# A nanobody against a rhodanese domain

The site on this rhodanese domain-containing protein from Flavobacteriales mixes oily side chains with charged ones, many of them acidic. A binder has to cover the former without stranding the latter, since a polar group stripped of water needs a new partner.

Target sequence: MKTICPKECKLKMQDNPSLKVVDIREAFEYEFCNLGNVHIPMQDFLDNVDSLDKTKTYVLMCKSGNRASALANLLICEKGLNNILVMEGGIMGWKEKNDPSLNIE

Starting nanobody: QVQLVESGGGLVQAGGSLRLSCGASGTISSLYYVGWYRQASGKQRELVASIYIGDDTSYADSVKGRFTISRDNAKNTVYLQMNSLKPEDTAVYYCKAAQYRRGRNYQYWGQGTQVTVSS

The two are predicted to dock like this:
Amino acid sequence: MKTICPKECKLKMQDNPSLKVVDIREAFEYEFCNLGNVHIPMQDFLDNVDSLDKTKTYVLMCKSGNRASALANLLICEKGLNNILVMEGGIMGWKEKNDPSLNIE
Amino acid sequence: QVQLVESGGGLVQAGGSLRLSCGASGTISSLYYVGWYRQASGKQRELVASIYIGDDTSYADSVKGRFTISRDNAKNTVYLQMNSLKPEDTAVYYCKAAQYRRGRNYQYWGQGTQVTVSS
Repeated sequence: MKTICPKECKLKMQDNPSLKVVDIREAFEYEFCNLGNVHIPMQDFLDNVDSLDKTKTYVLMCKSGNRASALANLLICEKGLNNILVMEGGIMGWKEKNDPSLNIE
Repeated sequence: QVQLVESGGGLVQAGGSLRLSCGASGTISSLYYVGWYRQASGKQRELVASIYIGDDTSYADSVKGRFTISRDNAKNTVYLQMNSLKPEDTAVYYCKAAQYRRGRNYQYWGQGTQVTVSS
């Protein structure tokens, strides 16, 4: 399982259109606070994994990184995917490193 | 196949507590997701609380601070501890589990347990 820190992720998003951040949190979490990224809850992501564009790199973001790590491990073990990254610390890590003004509650 | 059976529902006065149990026929440690949902009469089923692999939990805003989801792998059971109950918590509560194996996402639902909170 590979990770990316939120600062590096923010920089790469500016220069790399093949890098896609996916918010895998529940709908009520996303509705409360989000970064405007694509939102695909974890269960829906698993339902549609065969439709992923293999030319893209997907950065999974959850609240703290734990759900994203679990999802990435499932995808590696079950599908052998190599185009998955986990955002370190999730949206909380993003708040800490990139935007302290976020209200994630 | 995994079968889920909810228990612990009933009638309780506002301010009271209940603990719901979701017992599984298969090993719950193989489930990447267990969630409690509720459906009040005339409303859509809504997610109340979730527990994922690694014991990461998530709660709907309406229950934060009052409800706690937990699991006990030795008893093969997921619990929902419901404190400070309100009449608005009245609903049928359902347990849902998910398992990912051999490239497929399997989902399982229990039949539900009624919770009624009287004023």

All structures and binding effects here came from computation, not experiment. Numbering runs sequentially along each chain. Each candidate carried one edit to the nanobody and was compared with the reference, the best design up to that point.

## CDR1 and the CDR2 aspartate

Tyr32Gln, in CDR1, was predicted to leave the nanobody a much weaker binder. The tyrosine had rested against the target's Met42, Gln43, Leu46 and Leu74, a mostly nonpolar patch. The candidate could not be placed reliably on the target, probably because a flexible, polar amide covers such a surface poorly.

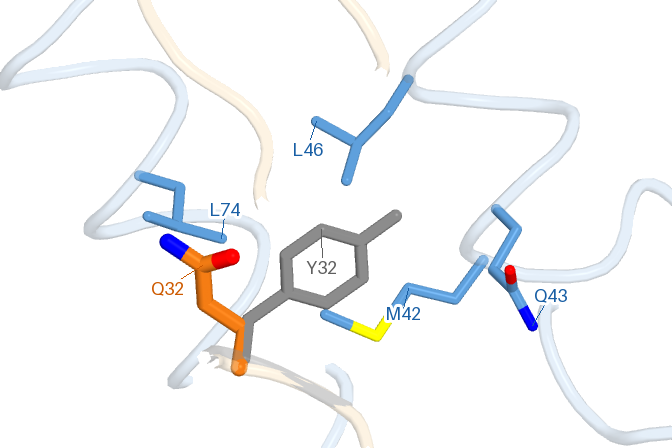
Tyr32Gln laid onto the reference pose by Met42, Gln43, Leu46 and Leu74, with the old side chain gray, the new one orange and target residues blue. Each close-up shows one of several predicted models, with close polar atoms joined by dashes; only those that persist from model to model count as bonds in the text.

Owing to Asp56Ser in CDR2, the modelled complex weakened sharply. The aspartate had touched the target's Asn66 and Arg67, forming a salt bridge with the arginine. No dependable binding mode emerged with serine, which is shorter and uncharged, suggesting that the charge pair mattered.

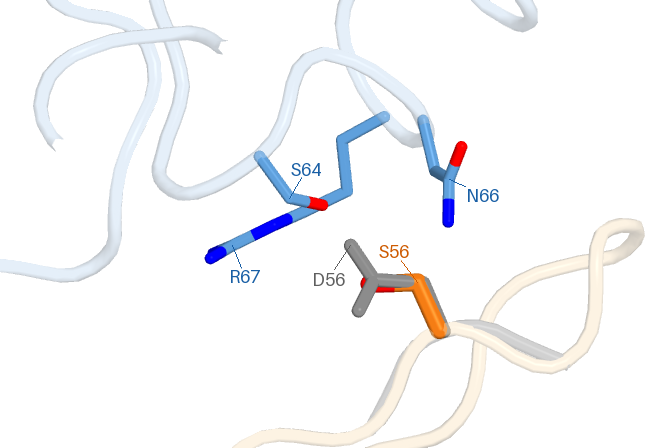
Asp56Ser laid onto the reference pose near the target's Ser64, Asn66 and Arg67.

With Leu31Ile in CDR1, the nanobody was predicted to bind more tightly. Neither residue kept steady contact with the target. Elsewhere, the binder's Ala60 came against the target's Phe28, while its Ile53 left the target's Ala70. The branched isoleucine may have adjusted the loop, but the contacts did not explain the gain. This candidate became the reference.

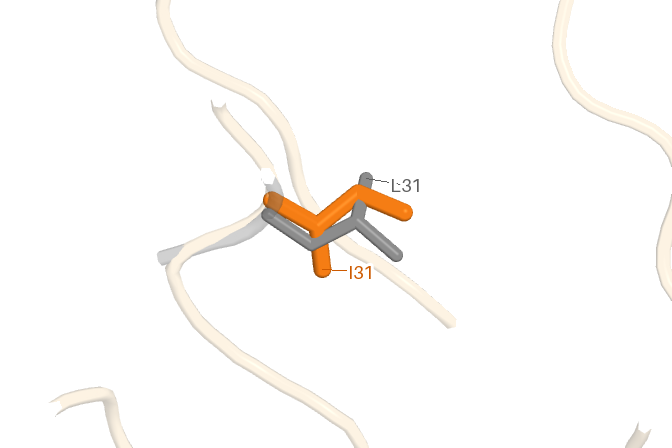
Leu31Ile, with no target residue close enough to draw.

The Tyr32Leu variant was expected to bind far less avidly than the new reference. It replaced the ring lying on the target's Met42, Gln43, Leu46 and Leu74, and its position on the target became uncertain. Leucine is oily too, so hydrophobicity alone apparently could not replace tyrosine's reach and flat face.

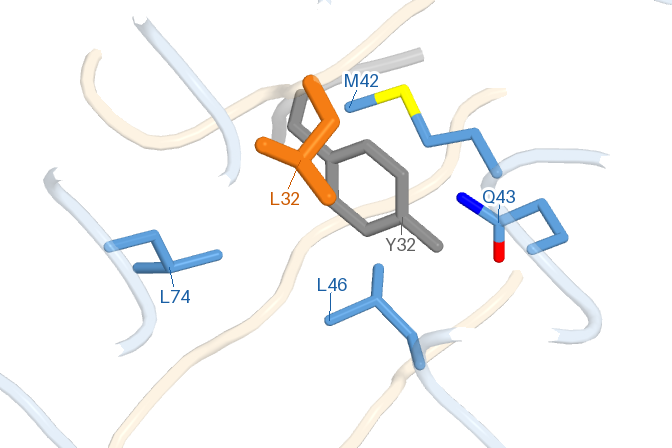
Tyr32Leu beside the target's Met42, Gln43, Leu46 and Leu74.

## CDR3 and the edge of CDR2

Tyr100Glu, in CDR3, made for a much weaker predicted binder. The ring had lain against the target's Leu46, Leu74 and Glu78, and no trustworthy complex was found without it. Glutamate would put a negative charge beside two leucines and another acid, plausibly adding repulsion to the loss of packing.

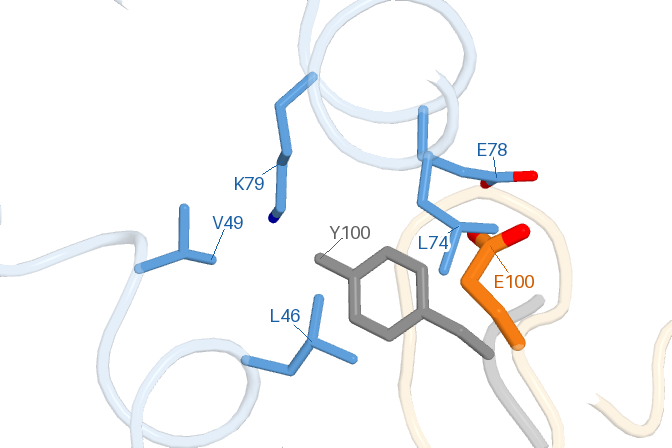
Tyr100Glu laid onto the reference pose among the target's Leu46, Val49, Leu74, Glu78 and Lys79.

With Gly103Pro, also in CDR3, the computed complex weakened greatly. The glycine backbone had hydrogen-bonded to the target's Glu78, whereas the candidate had no well-defined placement. Proline lacks a backbone NH and restricts the chain's angles, and either property could have spoiled this contact.

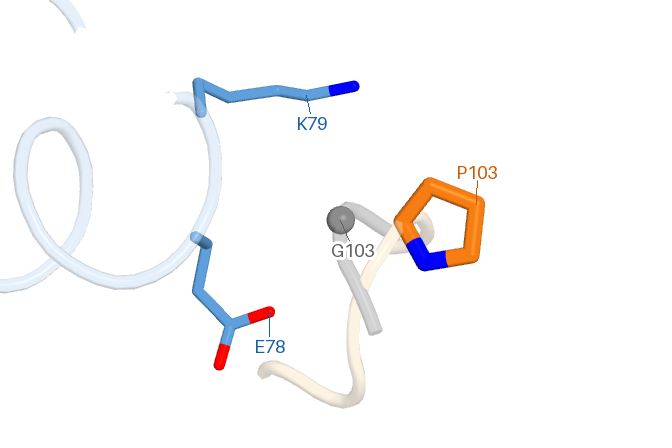
Gly103Pro laid onto the reference pose near the target's Glu78 and Lys79.

Given Ser58Thr in CDR2, the nanobody was predicted to bind about as tightly as the reference. Serine had touched the target's Phe28 and Glu29. Threonine kept only Glu29, and the binder's Ala60 also lost Phe28. The extra methyl group seemed to offer no net benefit, and serine stayed.

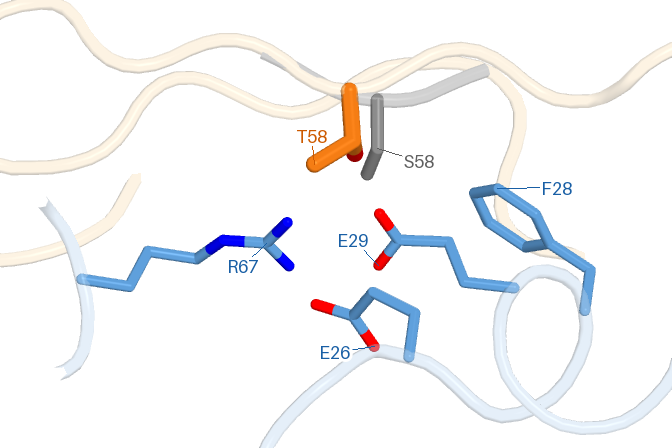
Ser58Thr near the target's Glu26, Phe28, Glu29 and Arg67.

The Asn105Leu variant, altered in CDR3, was expected to bind far less avidly. Asparagine had hydrogen-bonded to the target's Asp47 and the backbone of Gln43 while touching Leu46. Leucine is similar in size, but its side chain can make neither bond, which may explain why no convincing complex emerged.

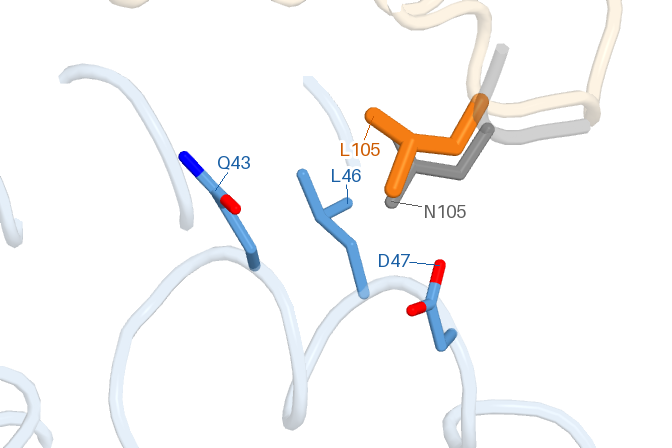
Asn105Leu beside the target's Gln43, Leu46 and Asp47.

## Around the target's Glu26, Met42 and Glu78

Tyr52Gln, in CDR2, left a much weaker binder in the prediction. Tyrosine had done two jobs, hydrogen-bonding to the target's Glu26 and leaning on Met42 and Arg67. The candidate's placement was unreliable. Glutamine can also donate hydrogen bonds, so the ring's surface or its positioning of the hydroxyl probably mattered.

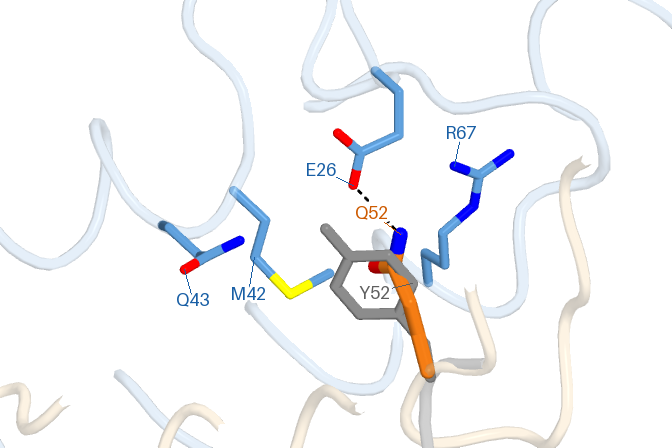
Tyr52Gln among the target's Glu26, Met42, Gln43 and Arg67.

Owing to Tyr32Ser, the modelled complex became far weaker and lost any clear arrangement. Serine kept a hydroxyl but lacked the bulk to span the target's Met42, Gln43, Leu46 and Leu74. Together with glutamine and leucine, it pointed to the large aromatic ring as the useful feature here.

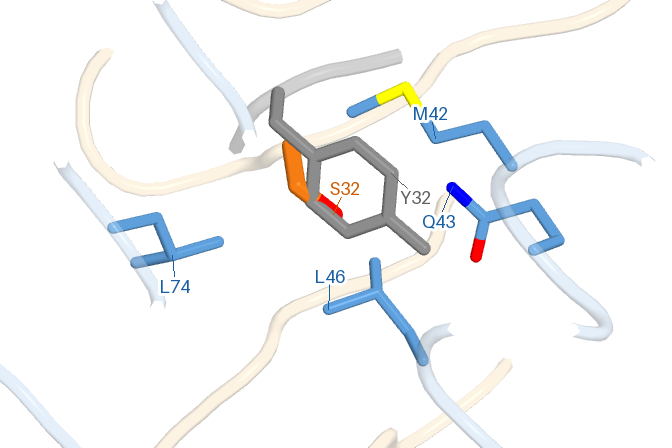
Tyr32Ser beside the target's Met42, Gln43, Leu46 and Leu74.

Carrying Gly103Leu, the nanobody was predicted to bind much more loosely. No reliable complex remained in which to check the backbone bond to the target's Glu78. Leucine retains the NH that proline lacks, so a likelier shared explanation is that this loop needs glycine's small size or conformational freedom.

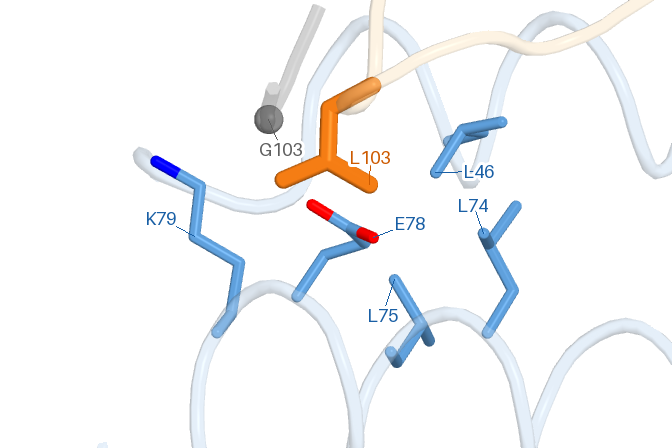
Gly103Leu near the target's Leu46, Leu74, Leu75, Glu78 and Lys79.

The Ser50Thr variant, altered in CDR2, was expected to bind about as well as the reference. Both side chains only grazed the target's Glu26, although the binder's Ala60 lost its contact with Phe28. A conservative edit at so light a contact seemed to matter little, and it was not kept.

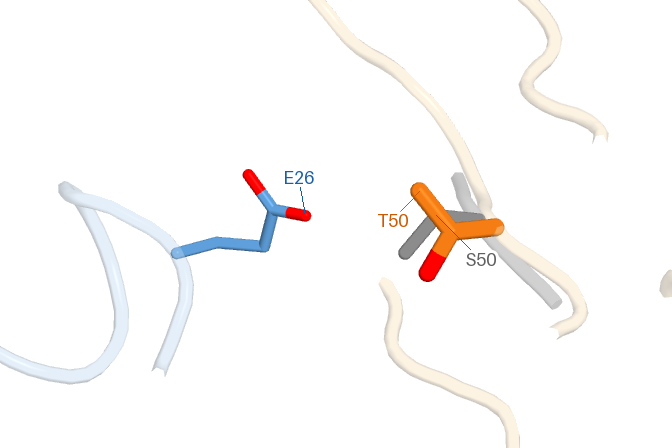
Ser50Thr beside the target's Glu26.

## Around the target's Leu46, Arg67 and Gln43

Tyr100Trp was predicted to leave the nanobody a weaker binder. Tryptophan kept tyrosine's contacts with the target's Leu46, Leu74 and Glu78 and reached Val49 and Lys79 too, while the binder's Ser58 lost Glu29. Touching more residues did not mean fitting better. The larger ring may have shifted the nanobody, though it cost less than glutamate had.

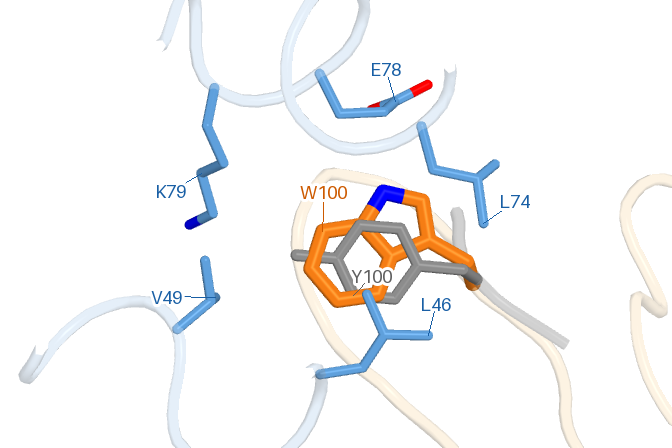
Tyr100Trp among the target's Leu46, Val49, Leu74, Glu78 and Lys79.

With Asp56Ser, now on the Leu31Ile background, the computed complex again weakened sharply. The salt bridge to the target's Arg67 was no longer possible, and once more no dependable arrangement emerged. The repeat strengthened the case for an acid at this position.

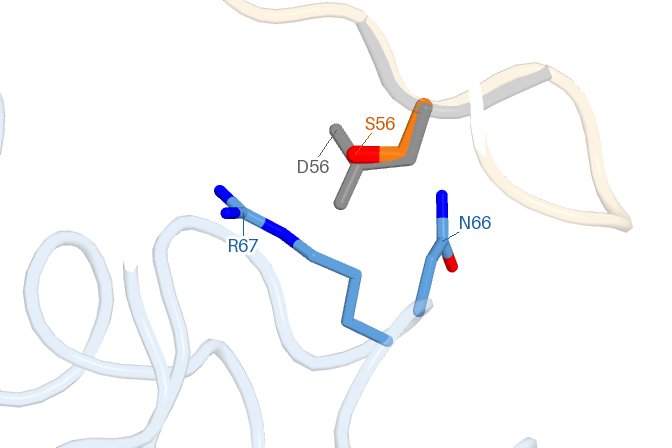
Asp56Ser laid onto the reference pose near the target's Asn66 and Arg67.

With Tyr33Trp in CDR1, the nanobody was predicted to bind more loosely. Both rings touched the target's Gln43, but that residue's hydrogen bond passed from the binder's Lys96 to its Gln107. The bulkier ring thus gained no new partner and may have disturbed a better polar arrangement.

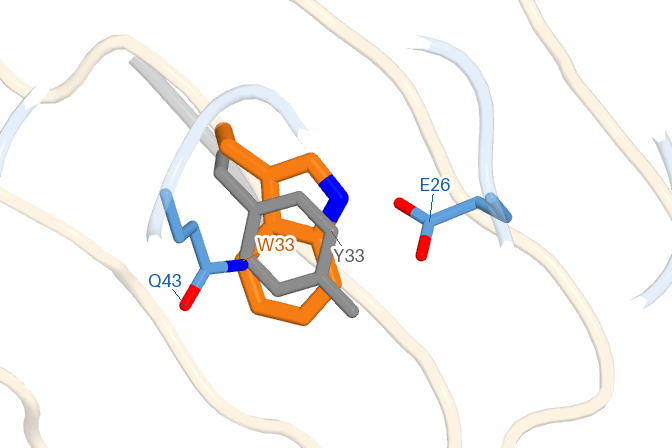
Tyr33Trp near the target's Glu26 and Gln43.

## The target's Phe28 and Asp47

The Ser58Pro variant was expected to bind far more avidly than the reference. Proline kept serine's contacts with the target's Phe28 and Glu29 and added Glu26, to which the binder's Ser50 now formed a hydrogen bond. Its compact ring probably suited the aromatic neighbor and steadied the backbone in a way threonine could not. The candidate became the reference, with Leu31Ile retained.

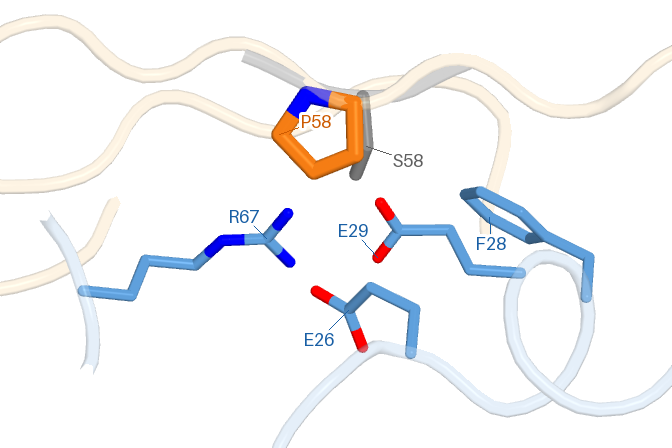
Ser58Pro among the target's Glu26, Phe28, Glu29 and Arg67.

Gln107His, in CDR3, left the nanobody a stronger predicted binder. Glutamine had only brushed the target's Gln43 and Asp47, whereas histidine hydrogen-bonded to Asp47. The binder's Ala98 also met Gln43, and its Gly103 backbone gained a bond to the target's Lys79. The more rigid imidazole may have presented a better-placed donor and helped seat the loop. This edit was kept.

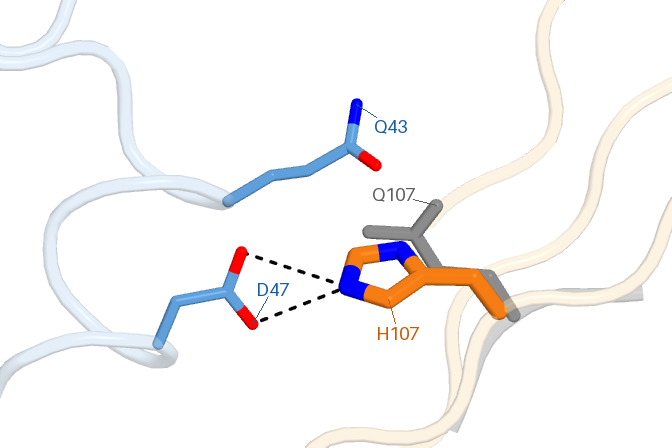
Gln107His beside the target's Gln43 and Asp47.

## What the target wants

The best design combined Leu31Ile + Ser58Pro + Gln107His. It had a confidently modelled interface and was predicted to bind far better than the starting nanobody.

Final nanobody: QVQLVESGGGLVQAGGSLRLSCGASGTISSIYYVGWYRQASGKQRELVASIYIGDDTPYADSVKGRFTISRDNAKNTVYLQMNSLKPEDTAVYYCKAAQYRRGRNYHYWGQGTQVTVSS

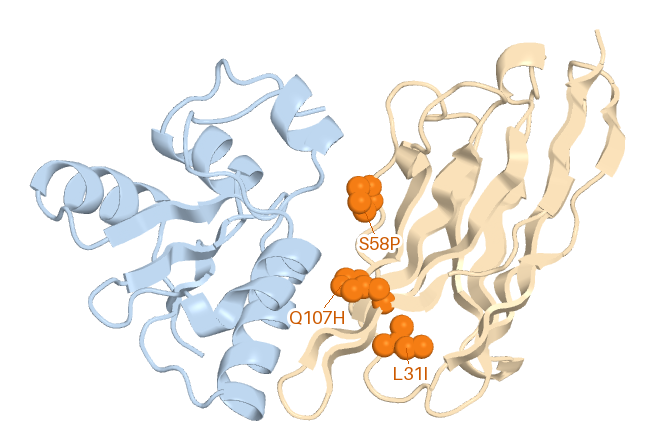
The final complex, with the target pale blue, the binder pale orange and side chains that differ from the start as orange spheres.

The predictions favored tyrosines at binder positions 32 and 100, covering the patch around the target's Leu46 and Leu74, and at 52, joining Glu26 to Met42 and Arg67. Around these rings they favored matched polar groups on the binder: Asp56 opposite the target's Arg67, and Asn105 and His107 bonding to its Asp47. They also preferred glycine at 103, whose backbone met the target's Glu78 and Lys79, proline at 58 against its Phe28, and, for unclear reasons, isoleucine at 31.

They disfavored trading those tyrosines for smaller nonaromatic residues, enlarging the binder's Tyr33 or Tyr100 to tryptophan, removing the charge at 56, making 105 nonpolar, and replacing Gly103 with anything as rigid as proline or as bulky as leucine.